Scientist: The target is the bacterial recombinase RecA, or possibly one domain of it. The site is mostly helical, with adjoining loops, and the binder is an antibody Fv.

Target: MSFSETQRKSLLAQKGIGETVIKRLQEMGFDSVEKLAEANADFILQLGADITGSTCWRNSPQARKAIETAITWAKTQSENK

Starting design: VH: QVQLQESGPGLVKPSETLSLTCTVSGFLDEDSLIHWVRQAPGKGLEWLGVIDLNGDTVYNTPFTSRLTISVDTSKNQFSLKLSSVTAADTAVYYCARTDGGDGGHWGQGTLVTVSS VL: EIVLTQSPDFQSVTPKEKVTITCRASQSVSKYLHWYQQKPDQSPKLLIKHATELESGIPSRFSGSGSGTDFTLTINSLEAEDAATYYCQQIRFTHRTFGQGTKLEIK

Predicted starting complex, target first:
């Protein structure tokens, strides 16, 4: 399952969210508004570190802010159901 | 210094719920993730899911309707419940810890047989 | 779902010989592939992480290569203790998958 084209464009429009962030969310299984809205940012960052064997991305303020923005975006999308 | 031990009933009847516990002795830091993996007799390894210390999970897609993984941090215990089991769920069940890319800590495994 | 196909399924091997096991992914997993060794009645043991990185404590006769979809585990100068089943695992996706396994037996 993956974001719709409309959802993808909306998420890309969020500050700090590019193709790489969306790709990582999908690879981790946060590939729908419902799943992402209920996600925990620390968990997503932990999953990234577990995949790469490095804490560089997990410890990045830019990565944390991007993930938090994505979760907030998803919560807003869920409220419009 | 961290050790994982799976435990459970060994025998489960078809259509019932398989219930397992992974007990972790020693220290778990906040970066710890617990994975569940199973292996049917004579077959390969199948990843079931992962949980963090806060109870956040990702499940393997075929299992999302039947599988629940949970944690009780006061007891350092992680639980797996798999509902509506059939003979196809007969396997050795492992829990494994990863911690910031370190993936080498596995329990000894516990065999669960689904049979009448 | 990422399917990992190993070759061969089974191989009878002579000590001191070079052994090569392959793993092919149904789509790219970049370098995010691990190799495990499993002996009878034991838990899997991590050998190689991220396609090429030898895990601490693993003998240097083990090596890994490849990226993308084609990966190889090599055992240079096989020893009797290396009789086991070997699995590749992709970790690019959180929904991890394993190859079907390659069983090595000593002649």
């Amino acid at each position: 399952m993956s974001f719709s084209e409309t959802q993808r464009k909306s998420l890309l429009a969020q500050k700090g969210i590019g193709e790489t962030v969306i790709k990582r969310l999908q690879e981790m299984g946060f590939d729908s508004v419902e799943k992402l809205a209920e996600a925990n940012a620390d968990f997503i960052l932990q999953l990234g570190a577990d995949i790469t064997g490095s804490t560089c991305w997990r410890n990045s303020p830019q990565a944390r802010k991007a993930i938090e923005t994505a979760i907030t975006w998803a919560k807003t999308q869920s409220e419009n159901k | 210094q961290v050790q994982l031990q799976e435990s459970g009933p060994g025998l489960v009847k078809p259509s019932e719920t398989l219930s397992l516990t992974c007990t972790v002795s020693g220290f778990l830091d906040e970066d710890s993730l617990i994975h569940w993996v199973r292996q049917a007799p004579g077959k390969g390894l199948e990843w079931l899911g992962v949980i963090d210390l806060n109870g956040d999970t990702v499940y393997n897609t075929p299992f999302t309707s039947r599988l629940t993984i949970s944690v009780d941090t006061s007891k350092n215990q992680f639980s797996l419940k798999l509902s509506s089991v059939t003979a196809a769920d007969t396997a050795v069940y492992y829990c494994a810890r990863t911690d910031g890319g370190d993936g080498g800590h596995w329990g000894q495994g516990t065999l669960v047989t689904v049979s009448s | 779902e990422i399917v990992l196909t190993q070759s061969p399924d089974f191989q009878s091997v002579t000590p001191k010989e070079k052994v090569t096991i392959t793993c092919r992914a149904s789509q790219s997993v970049s370098k995010y592939l691990h190799w495990y060794q499993q002996k009878p009645d034991q838990s899997p043991k991590l050998l190689i992480k991220h396609a090429t990185e030898l895990e601490s404590g693993i003998p240097s006769r083990f090596s890994g290569s490849g990226s993308g979809t084609d990966f190889t585990l090599t055992i240079n100068s096989l020893e009797a203790e290396d009789a086991a089943t070997y699995y590749c695992q992709q970790i690019r996706f959180t929904h991890r998958t394993f190859g079907q396994g390659t069983k090595l037996e000593i002649k």

Colleague: I mark binder residues HC or LC for heavy or light chain, numbered sequentially along each; unmarked residues are the target's. Every structure and outcome here is computed, with no measurement behind it.

Scientist: HC Asp52, in CDR-H2, rests against Phe43. What does HC Asp52Lys do?

Colleague: It is predicted to impair binding severely, so the start remains the incumbent. The complex cannot be placed reliably, which leaves no contacts to explain why.

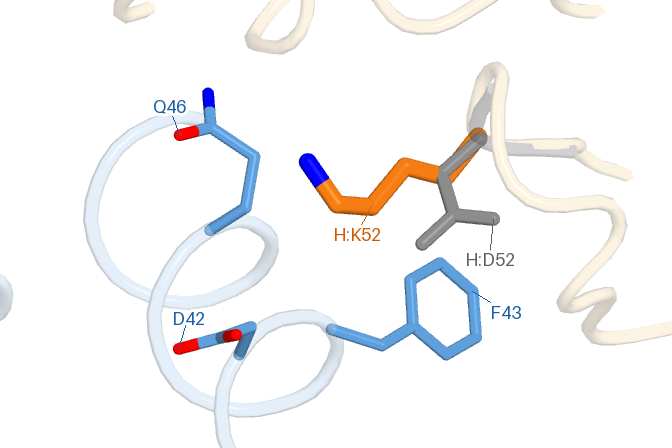
HC Asp52Lys near Phe43 and Gln46, with the old side chain gray, the new one orange and target residues blue. The close-ups each come from a single predicted structure, whose polar contacts are dashed; the text counts only contacts that most of the models share.

Scientist: In CDR-H1, HC Asp31 forms a salt bridge with Arg58. What about HC Asp31His?

Colleague: A predicted gain, making this the incumbent. The histidine lies against Gln46 and Arg58, and HC Asp56 reaches Asn40, although HC Glu30 loses its backbone hydrogen bond to Gln46. The added packing may outweigh the lost polar contacts.

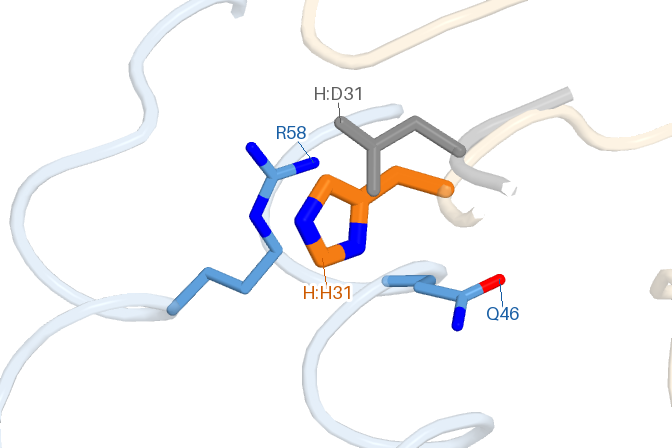
HC Asp31His beside Gln46 and Arg58.

Scientist: Now take HC Asp52Asn, HC Gly101Lys and LC Arg92Lys together. The aspartate contacts Phe43, the glycine only grazes the target, and the arginine pairs with Glu27 near the like-charged Lys23.

Colleague: The predicted effect is positive, and all three carry forward. HC Asn52 keeps Phe43 and hydrogen-bonds to Gln46, as HC His31 now does. HC Lys101 meets Thr55, HC Gly100 bonds backbone to backbone with Ser54, and LC Lys92 preserves the arginine's contacts. The new hydrogen bonds plausibly help, but no single substitution can be credited.

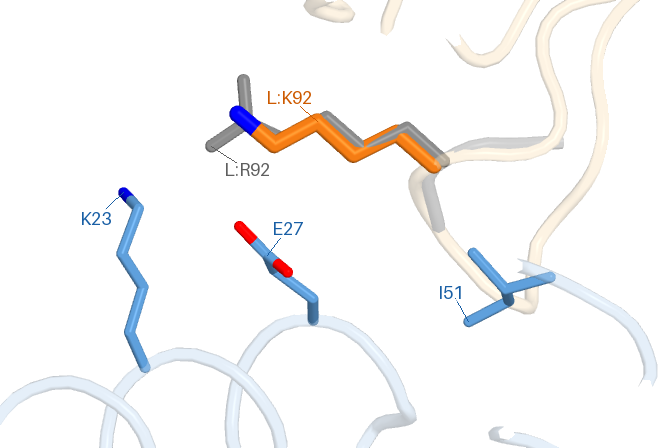
LC Arg92Lys with Lys23, Glu27 and Ile51.

Scientist: HC His31Asp replaces the histidine touching Gln46 and Arg58. It comes with HC Asp29Gly and LC His95Pro, at positions lacking consistent target contact. How does that candidate fare?

Colleague: It is predicted to improve binding and becomes the incumbent. HC Asp31 regains the Arg58 salt bridge while keeping the packing and the Gln46 bond. HC Glu30 bonds to Gln46 again and LC Tyr32 touches Thr52, though HC His35 loses a bond to Asp50. Since histidine was preferred earlier, the glycine and proline may help through loop shape, but their effects are not isolated.

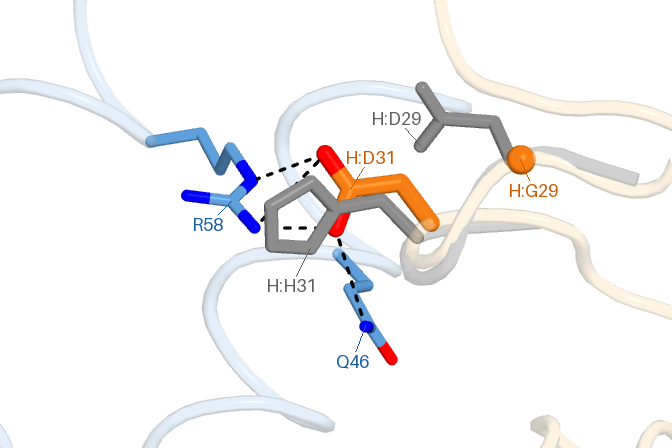
HC His31Asp and HC Asp29Gly, shown with Gln46 and Arg58.

Scientist: What of HC Glu30Tyr, HC Asp99Thr and LC His50Arg? The glutamate's backbone bonds to Gln46, the aspartate skims Asp50, and the histidine bonds to Ile51's backbone.

Colleague: Together they are predicted to be harmless, but no better, so the incumbent stays. HC Tyr30 adds contacts with Asp42 and Arg58, and LC Arg50 bonds to the backbone from Asp50 through Thr52. Losing the Ser54 bond and HC Asp31's hold on Gln46 may offset those additions.

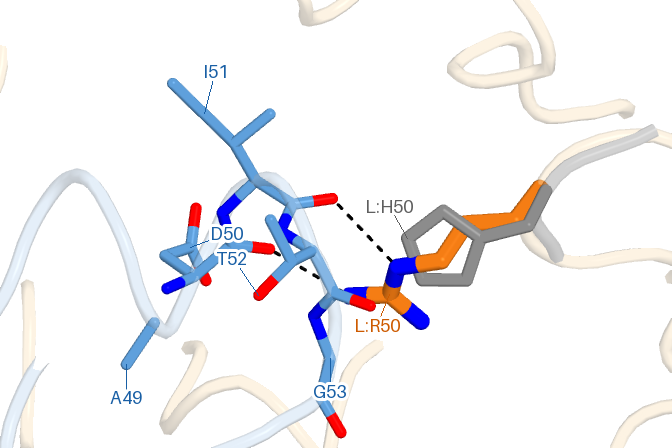
LC His50Arg alongside the target stretch from Ala49 to Gly53.

Scientist: HC Asp56 lies against Asn40 and Phe43. And HC Asp56Ser?

Colleague: The predicted effect is neutral, and it is not kept. Serine retains only Phe43, suggesting that the Asn40 contact contributes little.

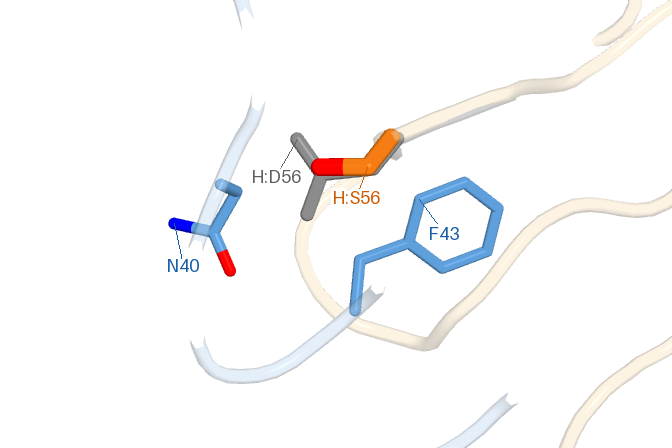
HC Asp56Ser next to Asn40 and Phe43.

Scientist: Consider HC Asn52His, HC Lys101Glu and LC Ile91Ala. The asparagine engages Phe43 and Gln46, the lysine Thr55, and the isoleucine Ile51.

Colleague: That brings a large predicted loss. HC His52 touches both neighbors without the Gln46 hydrogen bond, HC Glu101 hardly reaches Thr55, and LC Ala91 nearly loses Ile51. Reduced hydrophobic packing, the missing bond and the charge reversal could each contribute.

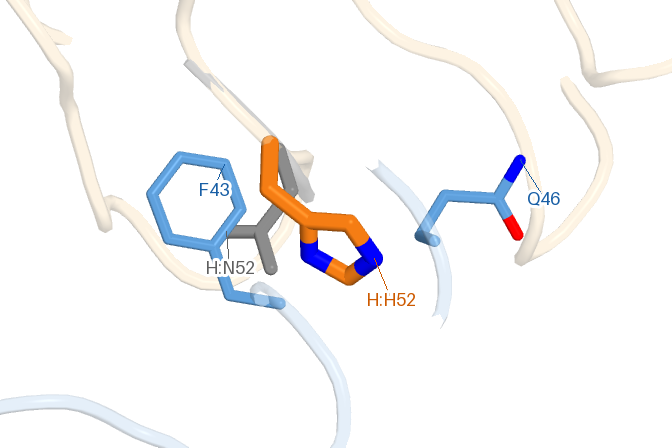
HC Asn52His with Phe43 and Gln46.

Scientist: Back on the incumbent, what about HC Thr57Pro, LC Thr94Asn and LC Arg96Tyr? HC Thr57 brushes Phe43, LC Thr94 bonds to the backbones of Glu27 and Met28, and LC Arg96 forms a salt bridge with Asp50.

Colleague: They are predicted to destabilize the complex greatly and are dropped. LC Asn94 preserves the threonine's contacts, but LC Tyr96 gives up the salt bridge for only glancing contact, and the Ser54 bond goes. Depriving Asp50 of its charge partner is a likely cause, though proline might also distort CDR-H2.

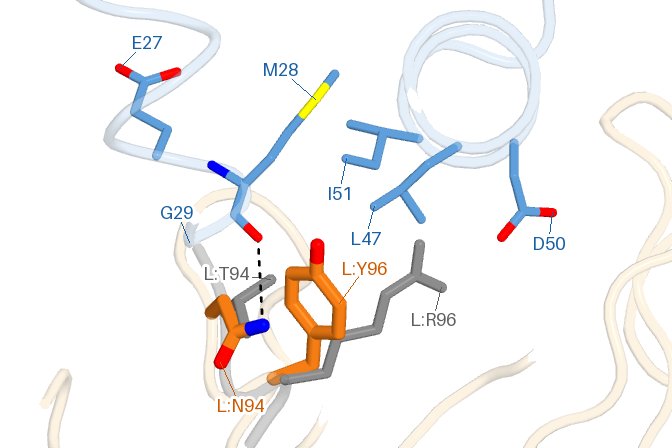
LC Thr94Asn and LC Arg96Tyr near Glu27, Met28, Leu47, Asp50 and Ile51.

Scientist: Another candidate combines HC Glu30Ile, LC Tyr32Ser and LC Phe93Tyr. The glutamate's backbone holds Gln46, the tyrosine covers Ile51 and Thr52, and the phenylalanine contacts Glu27.

Colleague: Predicted binding hardly changes, so the incumbent holds. HC Ile30 and LC Tyr93 keep the old contacts, while LC Ser32 trades Thr52 for a bond to Ile51's backbone. Extra contacts from LC His50 may compensate for losing the Ser54 bond.

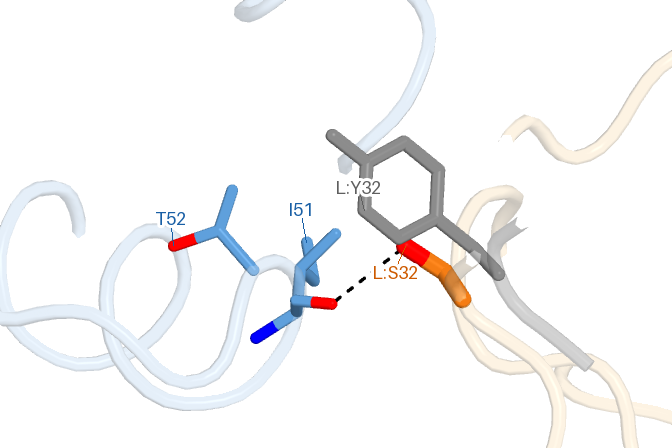
LC Tyr32Ser beside Ile51 and Thr52.

Scientist: HC Thr98, in CDR-H3, hydrogen-bonds to Asp50. What happens with HC Thr98Tyr?

Colleague: It is predicted to be harmless, though it is not adopted. Tyrosine scarcely meets Asp50, and the backbone bonds to Gln46 and Ser54 disappear. The contacts do not explain why this costs so little.

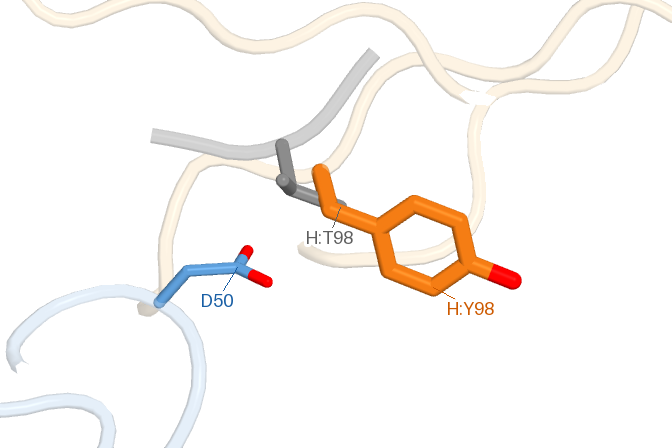
HC Thr98Tyr near Asp50.

Scientist: How about HC Glu30Asp, HC Val58Leu and LC Tyr32Glu? The glutamate bonds to Gln46, the valine sits against Phe30 and Phe43, and the tyrosine against Ile51 and Thr52.

Colleague: There is no clear predicted gain or loss, and none is retained. HC Leu58 additionally reaches Leu47, while HC Asp30 loses the Gln46 bond and LC Glu32 loses Thr52. These changes may cancel.

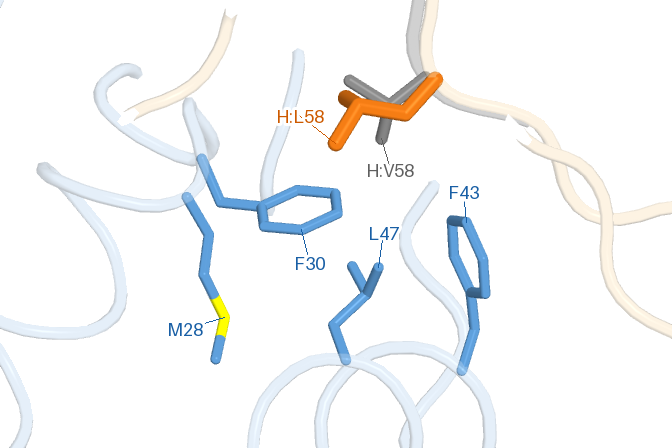
HC Val58Leu among Met28, Phe30, Phe43 and Leu47.

Scientist: And HC Asp56Leu, HC Val58Arg and LC Lys92Val? The aspartate touches Asn40 and Phe43, the valine Phe30 and Phe43, and the lysine pairs with Glu27.

Colleague: The predicted effect is negative, so the incumbent stands. HC Leu56 keeps its neighbors and HC Arg58 adds a bond to Gly29's backbone. LC Val92 gains Ile51 but loses the salt bridge, and HC Leu33 leaves Phe43. Placing a charge against the aromatic patch may be costly, though the substitutions cannot be separated.

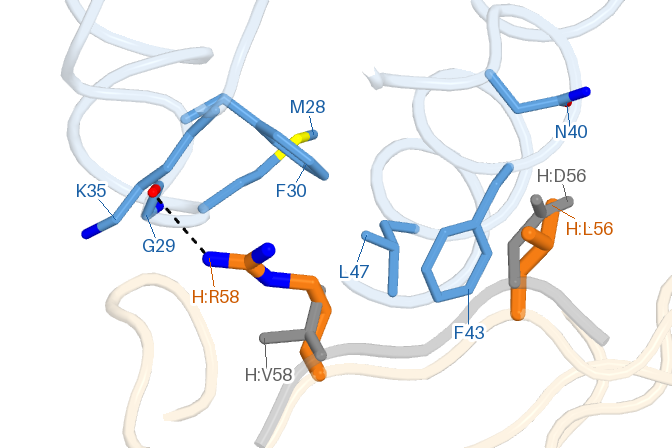
HC Val58Arg and HC Asp56Leu with Gly29, Phe30, Asn40 and Phe43.

Scientist: HC Leu33 nestles against Phe43, Gln46, Leu47 and Asp50. What does HC Leu33His do?

Colleague: It is predicted to be harmful, and leucine stays. Histidine retains only Phe43 and Gln46, HC Asp31 releases Gln46, and the Ser54 bond is lost. A flat, polar ring probably fits this helix face less well than a branched hydrophobic side chain.

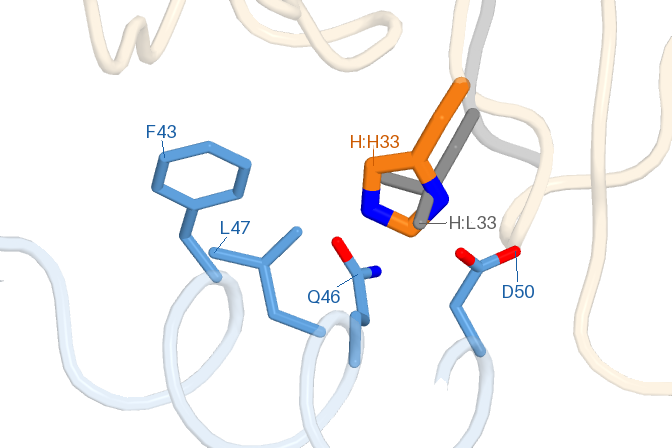
HC Leu33His facing Phe43, Gln46, Leu47 and Asp50.

Scientist: Take HC Val58Tyr, HC Thr98Asn and LC Lys92Glu. These replace the valine on Phe30 and Phe43, the threonine bonded to Asp50, and the lysine paired with Glu27.

Colleague: Overall the predicted effect is neutral, leaving the incumbent in place. HC Tyr58 keeps both phenylalanines and bonds to Gly29's backbone. HC Asn98 loses the Asp50 bond, but HC His35 supplies one. LC Glu92 now faces a like charge, so the Glu27 salt bridge seems either dispensable or compensated.

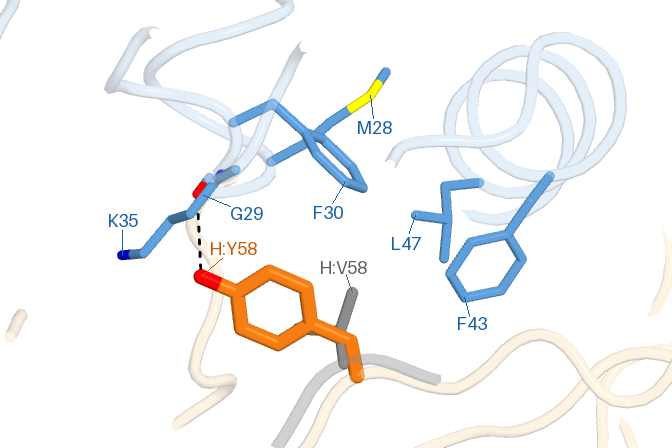
HC Val58Tyr near Gly29, Phe30 and Phe43.

Scientist: LC Tyr32 rests on Ile51 and Thr52. What about LC Tyr32Trp?

Colleague: It is predicted neither to improve nor to impair binding appreciably, so tyrosine remains. Tryptophan covers the same residues, LC His50 gains Thr52, and the Ser54 bond goes. The larger ring apparently offers little extra.

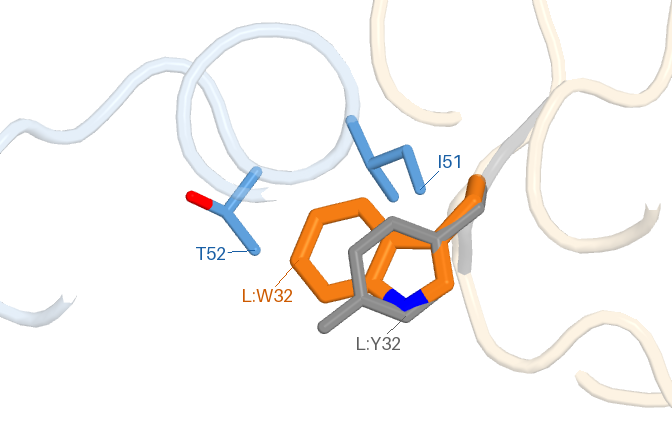
LC Tyr32Trp with Ile51 and Thr52.

Scientist: Which candidate is best overall?

Colleague: The one carrying HC Asp29Gly, HC Asp52Asn, HC Gly101Lys, LC Arg92Lys and LC His95Pro, with HC Asp31 as in the start. It shows a large predicted gain over the starting design.

Its sequence: VH: QVQLQESGPGLVKPSETLSLTCTVSGFLGEDSLIHWVRQAPGKGLEWLGVINLNGDTVYNTPFTSRLTISVDTSKNQFSLKLSSVTAADTAVYYCARTDGKDGGHWGQGTLVTVSS VL: EIVLTQSPDFQSVTPKEKVTITCRASQSVSKYLHWYQQKPDQSPKLLIKHATELESGIPSRFSGSGSGTDFTLTINSLEAEDAATYYCQQIKFTPRTFGQGTKLEIK

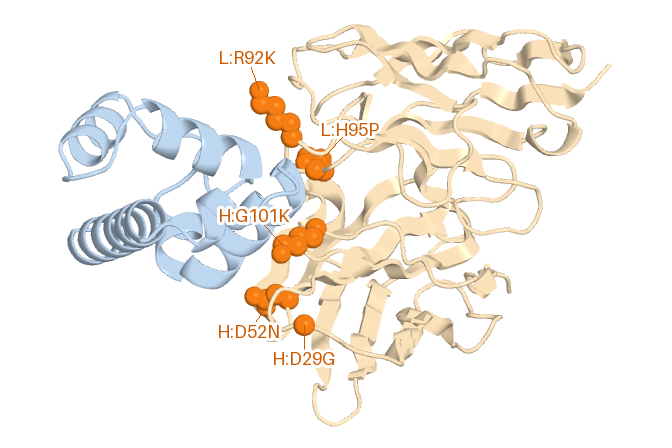
The whole final complex, with the target pale blue, the binder pale orange and side chains that differ from the start as orange spheres.

Scientist: So what does this target want from a binder?

Colleague: The predictions favor hydrophobic packing along the helix from Phe43 to Ile51, bordered by matched polar partners. Leucine at HC 33 has direct support. Evidence from combined substitutions points to asparagine at HC 52 for Gln46, lysine at HC 101 for Thr55, isoleucine at LC 91 for Ile51, and arginine at LC 96 for Asp50. Aspartate at HC 31 suits Arg58, at least alongside HC Gly29 and LC Pro95, and HC 58 appears to accept uncharged side chains that cover Phe30 and Phe43.

HC 30, HC 98 and LC 32 tolerate variety, and extra contacts alone do not ensure a predicted gain. The predictions disfavor lysine at HC 52 and histidine at HC 33, along with the combinations that shrink LC Ile91, remove LC Arg96 or put arginine at HC 58.